A binder for this site has to solve two problems at once. The surface offers greasy and aromatic side chains that reward close, water-free contact, but acidic and basic groups sit right among them. A side chain that suits one patch may put the wrong charge, or an unpaired polar group, beside the next.

The target is a diamine N-acetyltransferase from Cytophagales, and the binder is an antibody Fv with a heavy chain (HC) and a light chain (LC). The structures and effects described here are computed, not measured: plausible, but untested.

Target sequence: MEQIEIRKARIDDVPAIYDLVKELALFEKAPNEVSSSFDDFIQNGFQENPIFASNLIFFEGKLAGFALWYFRFSTWKGKRLYLEDLYIKEEFRSLGLGKMLLDETVLEAKRTQCTGMMWQVLDWNEPAIQFYSKYGVKFDAGWLNVHLDL

Starting design: VH: QVQLVQSGAEVKKPGASVKVSCKASGYTFTDYGINWVRQAPGQGLEWMGWILPDVGLTNYAQKVQGRVTMTADTSTSTAYMDLRSLRSDDTAVYYCARFAFDEDTDSAIGLDVWGQGTTVTVSS VL: DIVMTQTPLSLSVTPGQPASISCKSSQSLLKDIFGNLLYWYLQKPGQPPQLLIYEVSNRFSGVPDRFSGSGSGTDFTLKISRVEAEDVGIYYCMQMQGPHLTFGQGTKVEIK

Predicted complex (target, then binder):
């Protein structure tokens, strides 16, 4: 049996998380789009009042991927878990680790008494949409994502 | 046994429309995407688009954008591809194919089951 | 759109000999939690295409182990260790990473 471990990220894991975020940006050919710093991850995830949390997944002792989320408040639905990143390293794909990591994130939403989860998927990404559809989700099109840089 | 069965051959004149059906059986129709792929005589495969029957979301190839409509009837487990303003270079065999995903391995299996094909001939 | 370029476009192979088909993509085929979304299909004469290899290297159910796929990034290869008469047809690579699925031009494999 393969050994698979999922655990919550600790401050000691920040170098690994930062590398995975940069790896994801490199794969998408947008390495300069990562403007957050290593210190941003320390300050925002591992201090007294963190605004995000993360789980790591290991395959046979090797770090294979991560999930990163934060909470948001919906004035209509209450506390929601927003999934920012779900990523599996190339060498560990097609092993079901993405499902295991998303399942654990669903459990985290339940443990923290969220009314549900939210995230985004590109509307042309058929494999990803099919992956998420297995969770009985609703896809909500028609809202623009608006960005203002400061 | 998973099957996609398509409607029969069509002969059309330029400017007409054609609607090809693709009836699914042996699986839960709304759990899988339906892709349409055509092949002109002696040519390679050309993807036309897909529909997700559960939600009705579609994605079309740029070459046919504006002339194609893909629909699904979940009550009959049937997908449809409607191609309008036909031209002679639309003469092809049109295939439907199911997109499969294996959630146990997070594997995008791809177009695992194909219909038998529908020949559409556009000539004056 | 991602352009898929196959070489060679035609192969004539003595039965029992190996064959190798290259597929190059115009962009890298790596993405988030899925493998490389690179696929191989065989279209036998008069038949619809059939799936051989999914996500670069995984054999689809019922596909003989003489078929193998490899590659990463932009360079992918299908190998047939010993070509048999039933392997005759046109082989296509396909990608599902971009907004629009695209196929290679096809490689016709014949027995000589």
């Amino acid at each position: 049996m393969e050994q698979i471990e999922i655990r919550k990220a600790r401050i000691d894991d920040v170098p690994a998380i930062y590398d995975l975020v940069k790896e994801l940006a490199l794969f998408e050919k947008a390495p300069n789009e990562v403007s957050s710093s290593f210190d941003d991850f320390i300050q925002n995830g591992f201090q007294e009042n963190p605004i995000f949390a993360s789980n790591l997944i290991f395959f046979e002792g090797k770090l294979a991927g991560f999930a990163l989320w934060y909470f948001r408040f919906s004035t209509w639905k209450g506390k929601r878990l927003y999934l920012e990143d779900l990523y599996i390293k190339e060498e560990f794909r097609s092993l079901g680790l993405g499902k295991m990591l998303l399942d654990e994130t669903v459990l985290e939403a339940k443990r923290t008494q969220c009314t549900g989860m939210m995230w985004q998927v590109l509307d042309w990404n058929e494999p990803a949409i099919q992956f998420y559809s297995k969770y009985g989700v609703k896809f909500d099109a028609g809202w623009l994502n608006v960005h203002l840089d400061l | 046994q998973v099957q996609l069965v398509q409607s029969g051959a069509e002969v059309k004149k330029p400017g007409a429309s054609v609607k090809v059906s693709c009836k699914a059986s042996g699986y839960t129709f709304t759990d899988y995407g339906i892709n349409w792929v055509r092949q002109a005589p002696g040519q390679g495969l050309e993807w036309m688009g897909w529909i997700l029957p559960d939600v009705g979301l579609t994605n079309y190839a740029q070459k046919v954008q504006g002339r194609v409509t893909m629909t699904a009837d979940t009550s009959t487990s049937t997908a449809y591809m409607d191609l309008r303003s036909l031209r002679s270079d639309d003469t092809a065999v049109y295939y439907c194919a199911r997109f499969a995903f294996d959630e146990d391995t997070d594997s995008a299996i791809g177009l695992d089951v194909w219909g038998q094909g529908t020949t559409v001939t556009v000539s004056s | 759109d991602i352009v898929m370029t196959q070489t060679p476009l035609s192969l004539s192979v003595t039965p029992g000999q190996p064959a190798s088909i290259s597929c190059k993509s115009s962009q890298s085929l790596l993405k988030d939690i899925f493998g490389n979304l690179l696929y191989w299909y065989l279209q036998k004469p008069g038949q619809p295409p059939q799936l051989l290899i999914y996500e670069v290297s995984n054999r689809f159910s019922g596909v003989p182990d003489r078929f193998s796929g490899s590659g990463s990034g932009t360079d992918f290869t299908l190998k047939i260790s010993r070509v048999e008469a039933e392997d005759v047809g046109i082989y296509y690579c396909m990608q599902m990473q971009g907004p629009h699925l695209t196929f290679g031009q096809g490689t016709k494999v014949e027995i000589k």

Residues are numbered sequentially along each chain. The hydrophobic part of the site includes target F27, W124, P127, F131 and F139. Around it lie acidic E28, E90 and E126 and basic K29, R93, K99 and K134. In the starting model, HC F99 and F101 cover the helix around P127 to F131, HC D106 reaches the backbone of L97 to K99, and the first LC loop runs along R93 and the strand at L86 to I88. This design is the first incumbent.

## LC L30M

Does it matter which flexible, greasy side chain sits at LC 30, in CDR-L1?

Prediction: L30M leaves predicted affinity essentially unchanged, and the incumbent stays. L30 rests against target F27 and E90, and M30 touches the same pair. Both side chains are uncharged and hydrophobic, which probably explains the similar result.

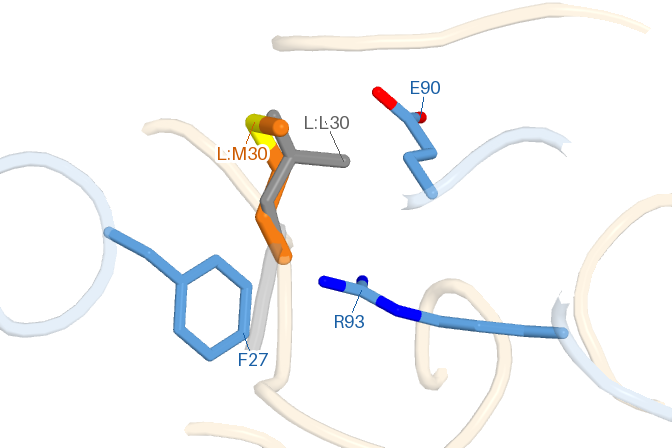
In this close-up of LC L30M, the old side chain is gray, the new one orange, and target residues F27, E90 and R93 are blue. In every panel, a dashed line is a polar contact in that particular model; the text counts only contacts that most of the models share.

## HC T105S

Can HC 105, in CDR-H3, lose a methyl group while keeping its hydroxyl?

Prediction: T105S brings no real change in predicted affinity, so the incumbent is kept. T105 pairs backbone to backbone with target L95 and G96; S105 keeps only the G96 link. Elsewhere, HC D31 loses its backbone H-bond to K134, while HC L57 and LC K31 gain contacts with D123 and W124. These small gains and losses may offset one another.

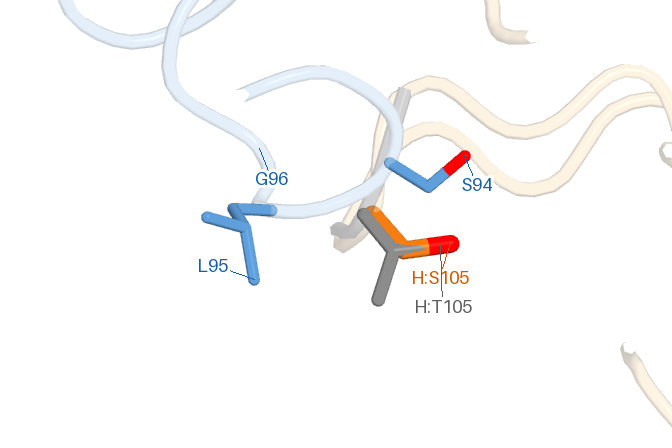
Close-up of HC T105S beside target S94, L95 and G96.

## LC K31S

What happens when a long, positively charged side chain in CDR-L1 becomes a small, neutral one?

Prediction: predicted affinity is higher with K31S, which becomes the new incumbent. K31 holds target R93 through its backbone, and S31 keeps that H-bond. The likely benefit is the removal of a positive charge close to the positive R93. LC L30 now also touches R93, and LC D32 reaches L24 and Y87. The gain comes despite the loss of backbone H-bonds from HC D31 to K134 and from HC T105 to L95.

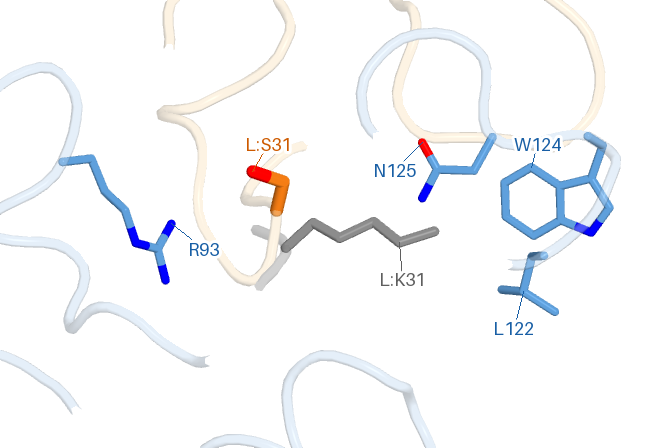
Close-up of LC K31S with target R93, L122, W124 and N125.

## HC F99Y + HC F101Q + LC P99G

Can the site accept more polar groups in CDR-H3 together with a smaller residue in CDR-L3?

Prediction: taken together, the three substitutions leave predicted affinity about where it was, and the incumbent remains. Y99 keeps F99's contacts with target E126, P127 and Q130. Q101 still lies on Q130 and F131, and its side chain adds H-bonds to the backbone of P127 and F131. G99 largely gives up P99's contact with W124. New polar bonds may balance lost hydrophobic contact, but this design cannot separate the three effects.

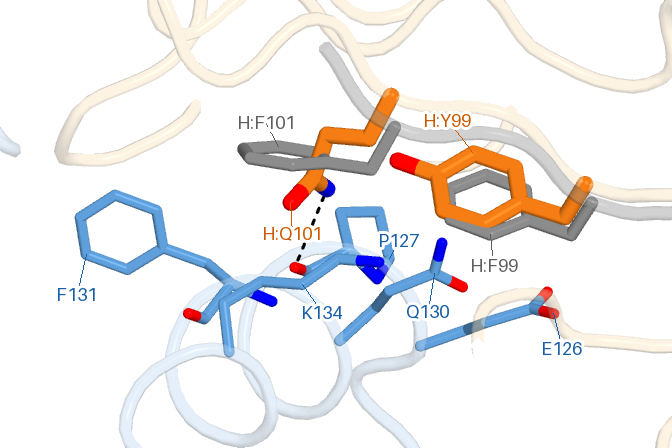
Close-up of HC F101Q and HC F99Y around target E126, P127, Q130, F131 and K134.

## HC N35A + HC N59Y + HC D106N

How does the heavy chain fare with two polar groups altered and an aromatic ring added?

Prediction: this combination gives lower predicted affinity, so the incumbent holds. N35 H-bonds to target E126, whereas A35 has no steady contact. Y59 adds D123 to N59's contact with W124. D106 uses its side chain to H-bond to the backbone of L97, G98 and K99; N106 stays nearby but loses those bonds. The missing polar bonds are a reasonable explanation, though the blame cannot be divided between positions 35 and 106.

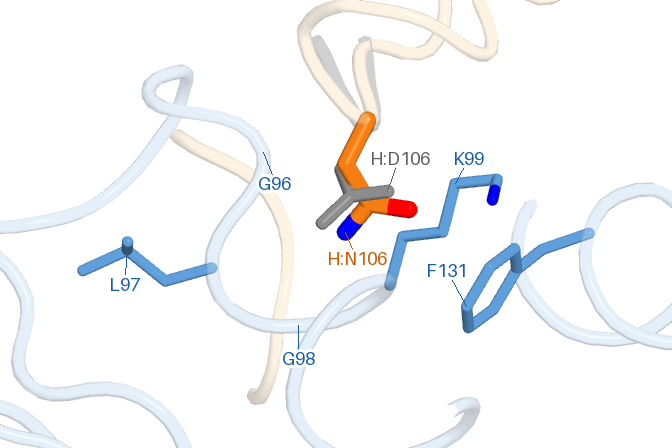
Close-up of HC D106N near target G96, L97, G98, K99 and F131.

## LC G35L + LC N36I + LC L37Y

Would bulkier side chains at the far end of CDR-L1 find something useful to touch?

Prediction: predicted affinity is lower, and the incumbent is unchanged. L35 and I36 make only marginal contact, much like G35 and N36. Y37 settles against target P127, which L37 only grazes, but LC F34 loses its own contact with P127 and LC L30 loses R93. The added bulk may simply displace better-placed neighbors; which substitution matters most is unresolved.

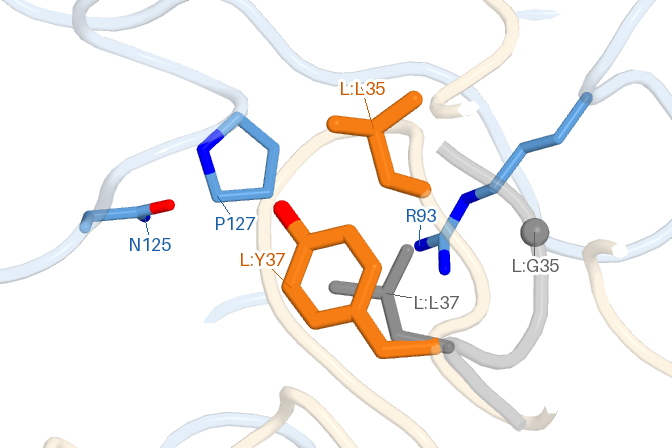
Close-up of LC G35L and LC L37Y with target R93, N125 and P127.

## HC F99Y

What does a single added hydroxyl do at HC 99 when the rest of the incumbent is untouched?

Prediction: on its own, F99Y lowers predicted affinity and is not carried forward. Y99 touches the same target residues as F99: E126, P127 and Q130. The only listed loss is nearby, where HC F101 no longer rests on Q130. The contacts therefore do not fully explain the drop, though an extra polar group in a largely hydrophobic contact could carry a cost.

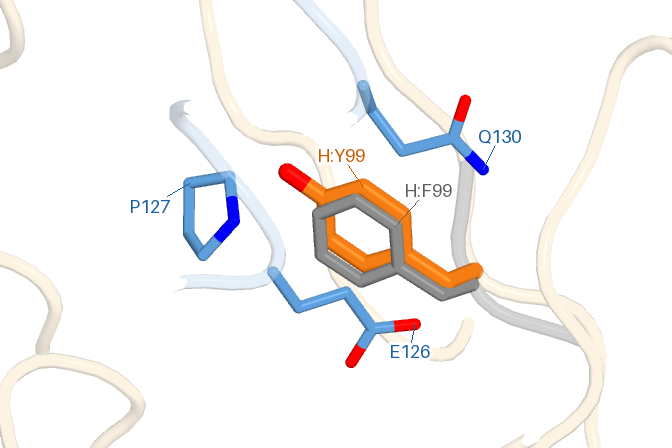
Close-up of HC F99Y against target E126, P127 and Q130.

## HC F99L

Is hydrophobicity enough at HC 99, or does the ring count?

Prediction: F99L also has lower predicted affinity, leaving the incumbent in place. L99 keeps contact with target E126 and Q130 and gains a backbone H-bond to Q130, but it loses P127. The smaller, non-aromatic side chain probably covers this patch less well than F99 does.

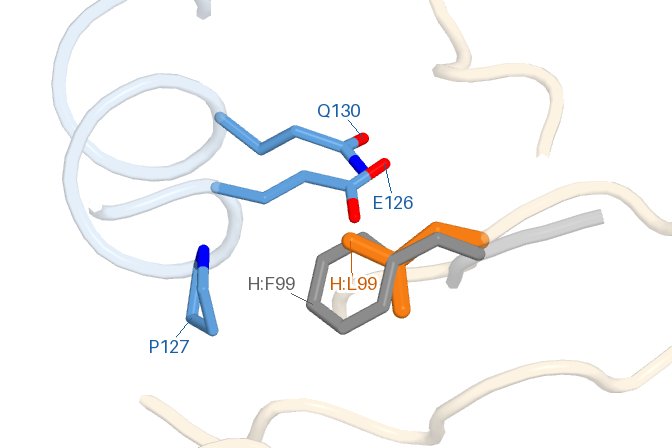
Close-up of HC F99L with target E126, P127 and Q130.

## HC V55I + HC L57S + HC F99E

Can a negative charge work at HC 99, alongside two changes in CDR-H2?

Prediction: predicted affinity is lower for the trio, and the incumbent stays. I55 gains contact with target F139, while S57 loses L57's faint touch on D123 and I129. E99 gives up P127 and Q130 and sits near E126, a residue of the same charge. That repulsion is a likely contributor, and HC N35 also loses its H-bond to E126, but the three changes are not tested apart.

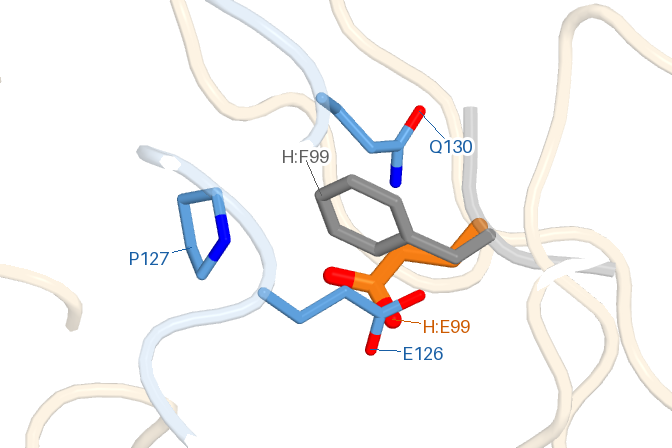
Close-up of HC F99E facing target E126, P127 and Q130.

## HC F101L + LC D32L + LC Q97A

What if CDR-H3 trades a ring for a branched side chain while the light chain sheds a charge and a polar group?

Prediction: predicted affinity is higher, and all three substitutions enter the new incumbent. L101 touches target P127 and F131, where F101 met Q130 and F131. D32 sits near E28, a like charge; L32 removes that clash and lies against L24, E28 and Y87. It keeps its backbone pairing with I88 and adds a backbone H-bond to R93. A97, like Q97, hardly meets W124. Relief of the repulsion is an appealing reason, but the credit belongs to the group.

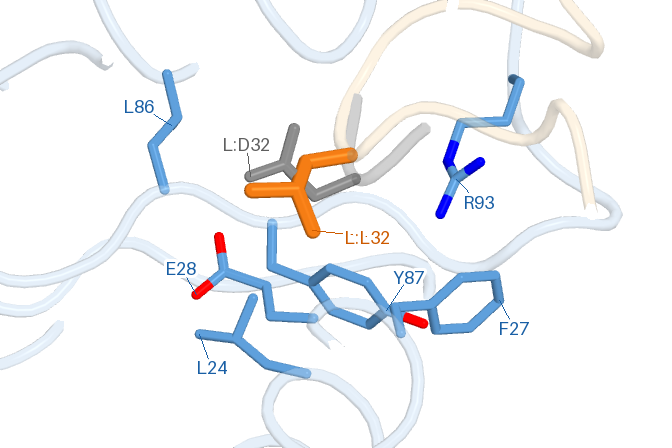
Close-up of LC D32L among target L24, F27, E28, L86, Y87 and R93.

## HC G33A + HC N35G + HC D104V

Can CDR-H1 take a methyl group at one position and lose a side chain at another, while CDR-H3 loses a charge?

Prediction: the result is lower predicted affinity, so the incumbent survives. A33 keeps G33's backbone H-bond to target Q130 and adds contact with E126. G35 loses N35's H-bond to E126, and V104 remains as peripheral as D104. Losing the polar partner for E126 is a plausible cause, though the combination leaves it unproven.

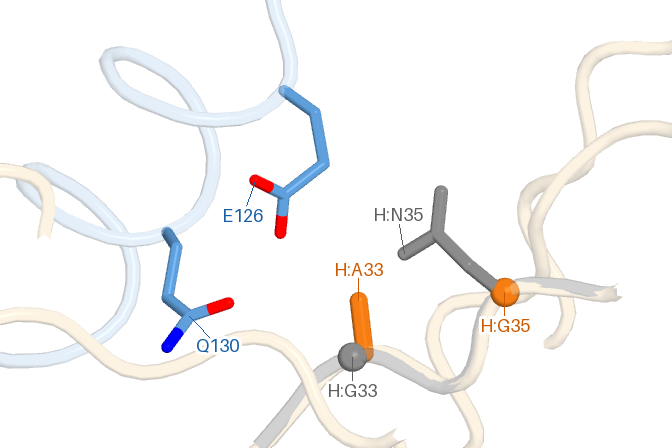
Close-up of HC G33A and HC N35G near target E126 and Q130.

## HC L101Y

Would a larger, aromatic side chain with a hydroxyl improve on leucine at HC 101?

Prediction: far from it; predicted affinity is much lower, and the incumbent keeps L101. Y101 touches target F131 and K134 but abandons P127. Backbone H-bonds from HC D31 and G33 to Q130 disappear, as does HC V55's contact with F139. The larger, more polar side chain probably fits poorly here and disturbs its surroundings.

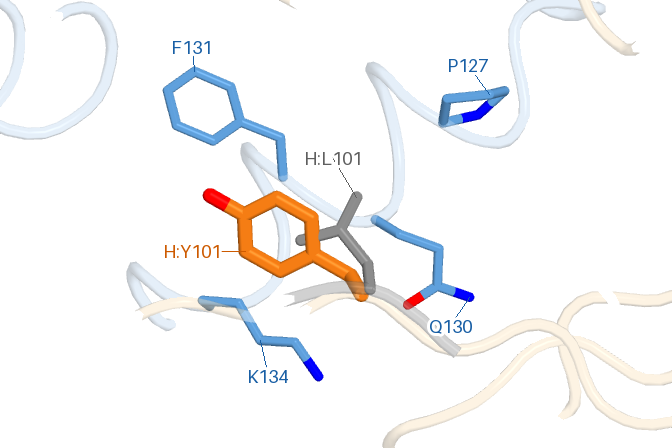
Close-up of HC L101Y with target P127, Q130, F131 and K134.

## HC D106S + LC L32P + LC G98L

Can a shorter polar group replace D106 while the light chain takes a proline and a leucine?

Prediction: predicted affinity is lower, and the incumbent is retained. S106 keeps a side-chain H-bond only to the backbone of target K99, losing those to L97 and G98. P32 loses L32's contact with E28 and its backbone H-bond to R93. L98 adds only a slight touch on K29. Fewer polar bonds offer a likely explanation, without showing which substitution dominates.

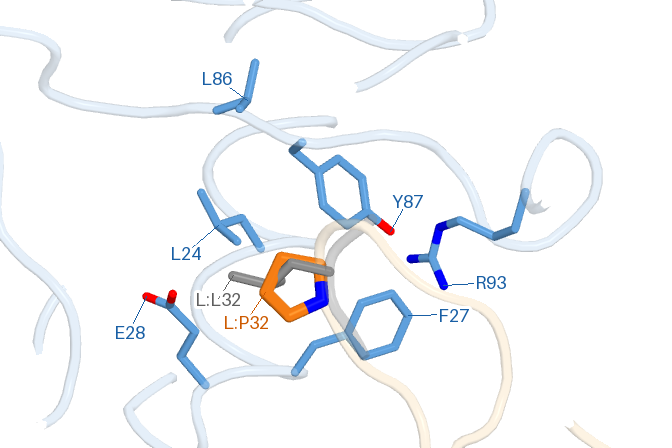
Close-up of LC L32P beside target L24, F27, E28, L86, Y87 and R93.

## LC G98N

Does the glycine at LC 98, in CDR-L3, tolerate a polar side chain?

Prediction: G98N alone gives lower predicted affinity, and the incumbent does not change. N98 only grazes target W124, just as G98 does. LC Q27 gains an H-bond to K29, while HC D31 loses its backbone H-bond to Q130. These contacts do not clearly account for the result.

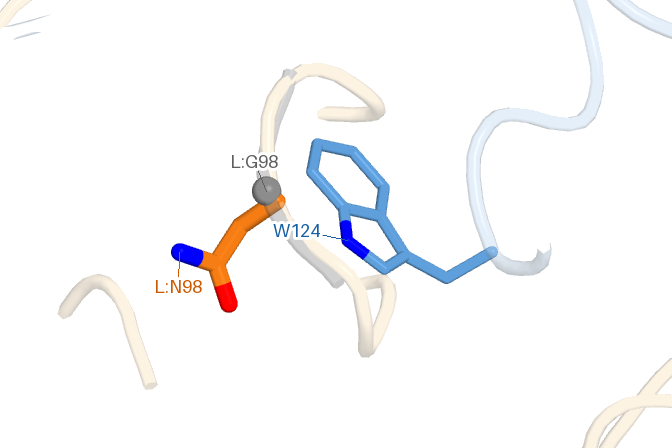
Close-up of LC G98N near target W124.

## HC A100L + LC L30G + LC L101H

What follows from adding bulk in CDR-H3, removing it in CDR-L1 and placing a histidine in CDR-L3?

Prediction: predicted affinity is higher, making this combination the new incumbent. L100 barely meets target Q130, as A100 does. G30 gives up most of L30's contact with F27 and E90. H101 H-bonds to E126, where L101 has no steady contact. That new polar partner for an acidic residue may help, but the gain is shared among three substitutions.

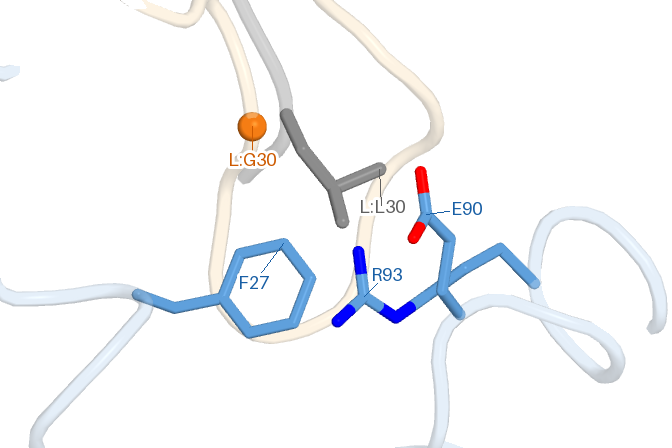
Close-up of LC L30G with target F27, E90 and R93.

## HC D106Y

Could a large aromatic side chain do the work of the aspartate at HC 106?

Prediction: D106Y makes predicted affinity far lower, and the incumbent keeps D106. Y106 lies against target K99 and F131 but loses every side-chain H-bond that D106 makes to the backbone of L97, G98 and K99. Losing those bonds and the negative charge near K99 is the likely reason. HC L101 and E103 lose contacts as well.

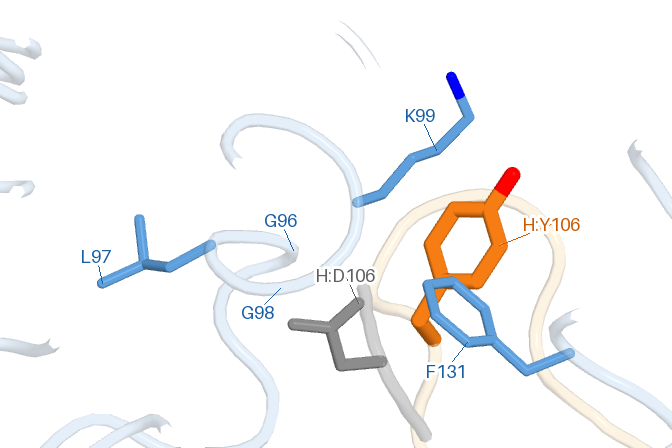
Close-up of HC D106Y around target G96, L97, G98, K99 and F131.

## HC D104S

Does the negative charge two positions earlier matter in the same way?

Prediction: predicted affinity is essentially unchanged with D104S, so the incumbent stands. S104, like D104, only brushes target G96 and K99. Such a peripheral position probably has little influence.

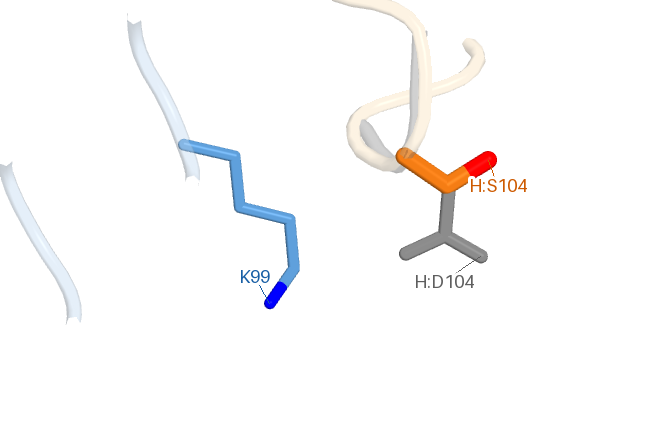
Close-up of HC D104S near target K99.

## What this target wants

The overall best is the incumbent that combines LC K31S, D32L, Q97A, L30G and L101H with HC F101L and A100L. Its modelled interface is confident, and its predicted affinity is far higher than that of the starting design.

Final design: VH: QVQLVQSGAEVKKPGASVKVSCKASGYTFTDYGINWVRQAPGQGLEWMGWILPDVGLTNYAQKVQGRVTMTADTSTSTAYMDLRSLRSDDTAVYYCARFLLDEDTDSAIGLDVWGQGTTVTVSS VL: DIVMTQTPLSLSVTPGQPASISCKSSQSLGSLIFGNLLYWYLQKPGQPPQLLIYEVSNRFSGVPDRFSGSGSGTDFTLKISRVEAEDVGIYYCMQMAGPHHTFGQGTKVEIK

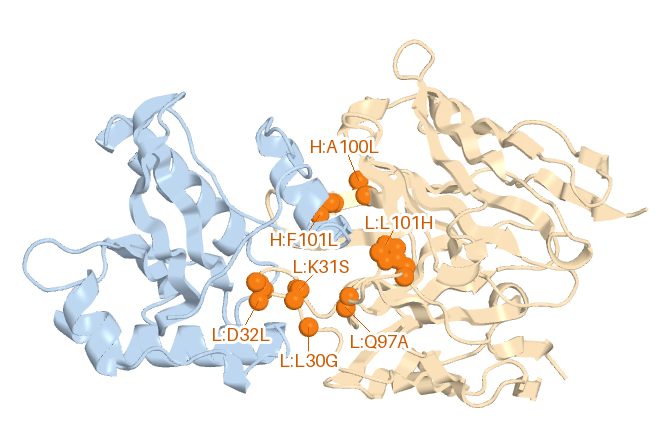
The whole final complex, with the target pale blue, the binder pale orange, and side chains that differ from the start shown as orange spheres.

The predictions favor a heavy chain that covers the helix with hydrophobic side chains and meets its polar neighbors precisely. At HC 99, phenylalanine is preferred: Y and L each do worse alone, though Y is tolerated in one combination. At HC 101, leucine belongs to a winning group, while tyrosine is strongly disfavored. HC 106 wants aspartate, whose side chain engages the backbone of target L97 to K99; N and S appear only in losing combinations, and Y alone is much worse. HC N35 is probably worth keeping for target E126, since both combinations that remove it lose ground.

On the light chain, the predictions favor small, neutral serine over lysine at LC 31, near target R93. Leucine at LC 32 looks suitable beside target E28, and histidine at LC 101 may serve E126, but both arrive in groups. LC 98 is best left as glycine.

The things to avoid are like charges facing each other, bulk that displaces good neighbors, and the loss of side chains that already satisfy the target's polar groups.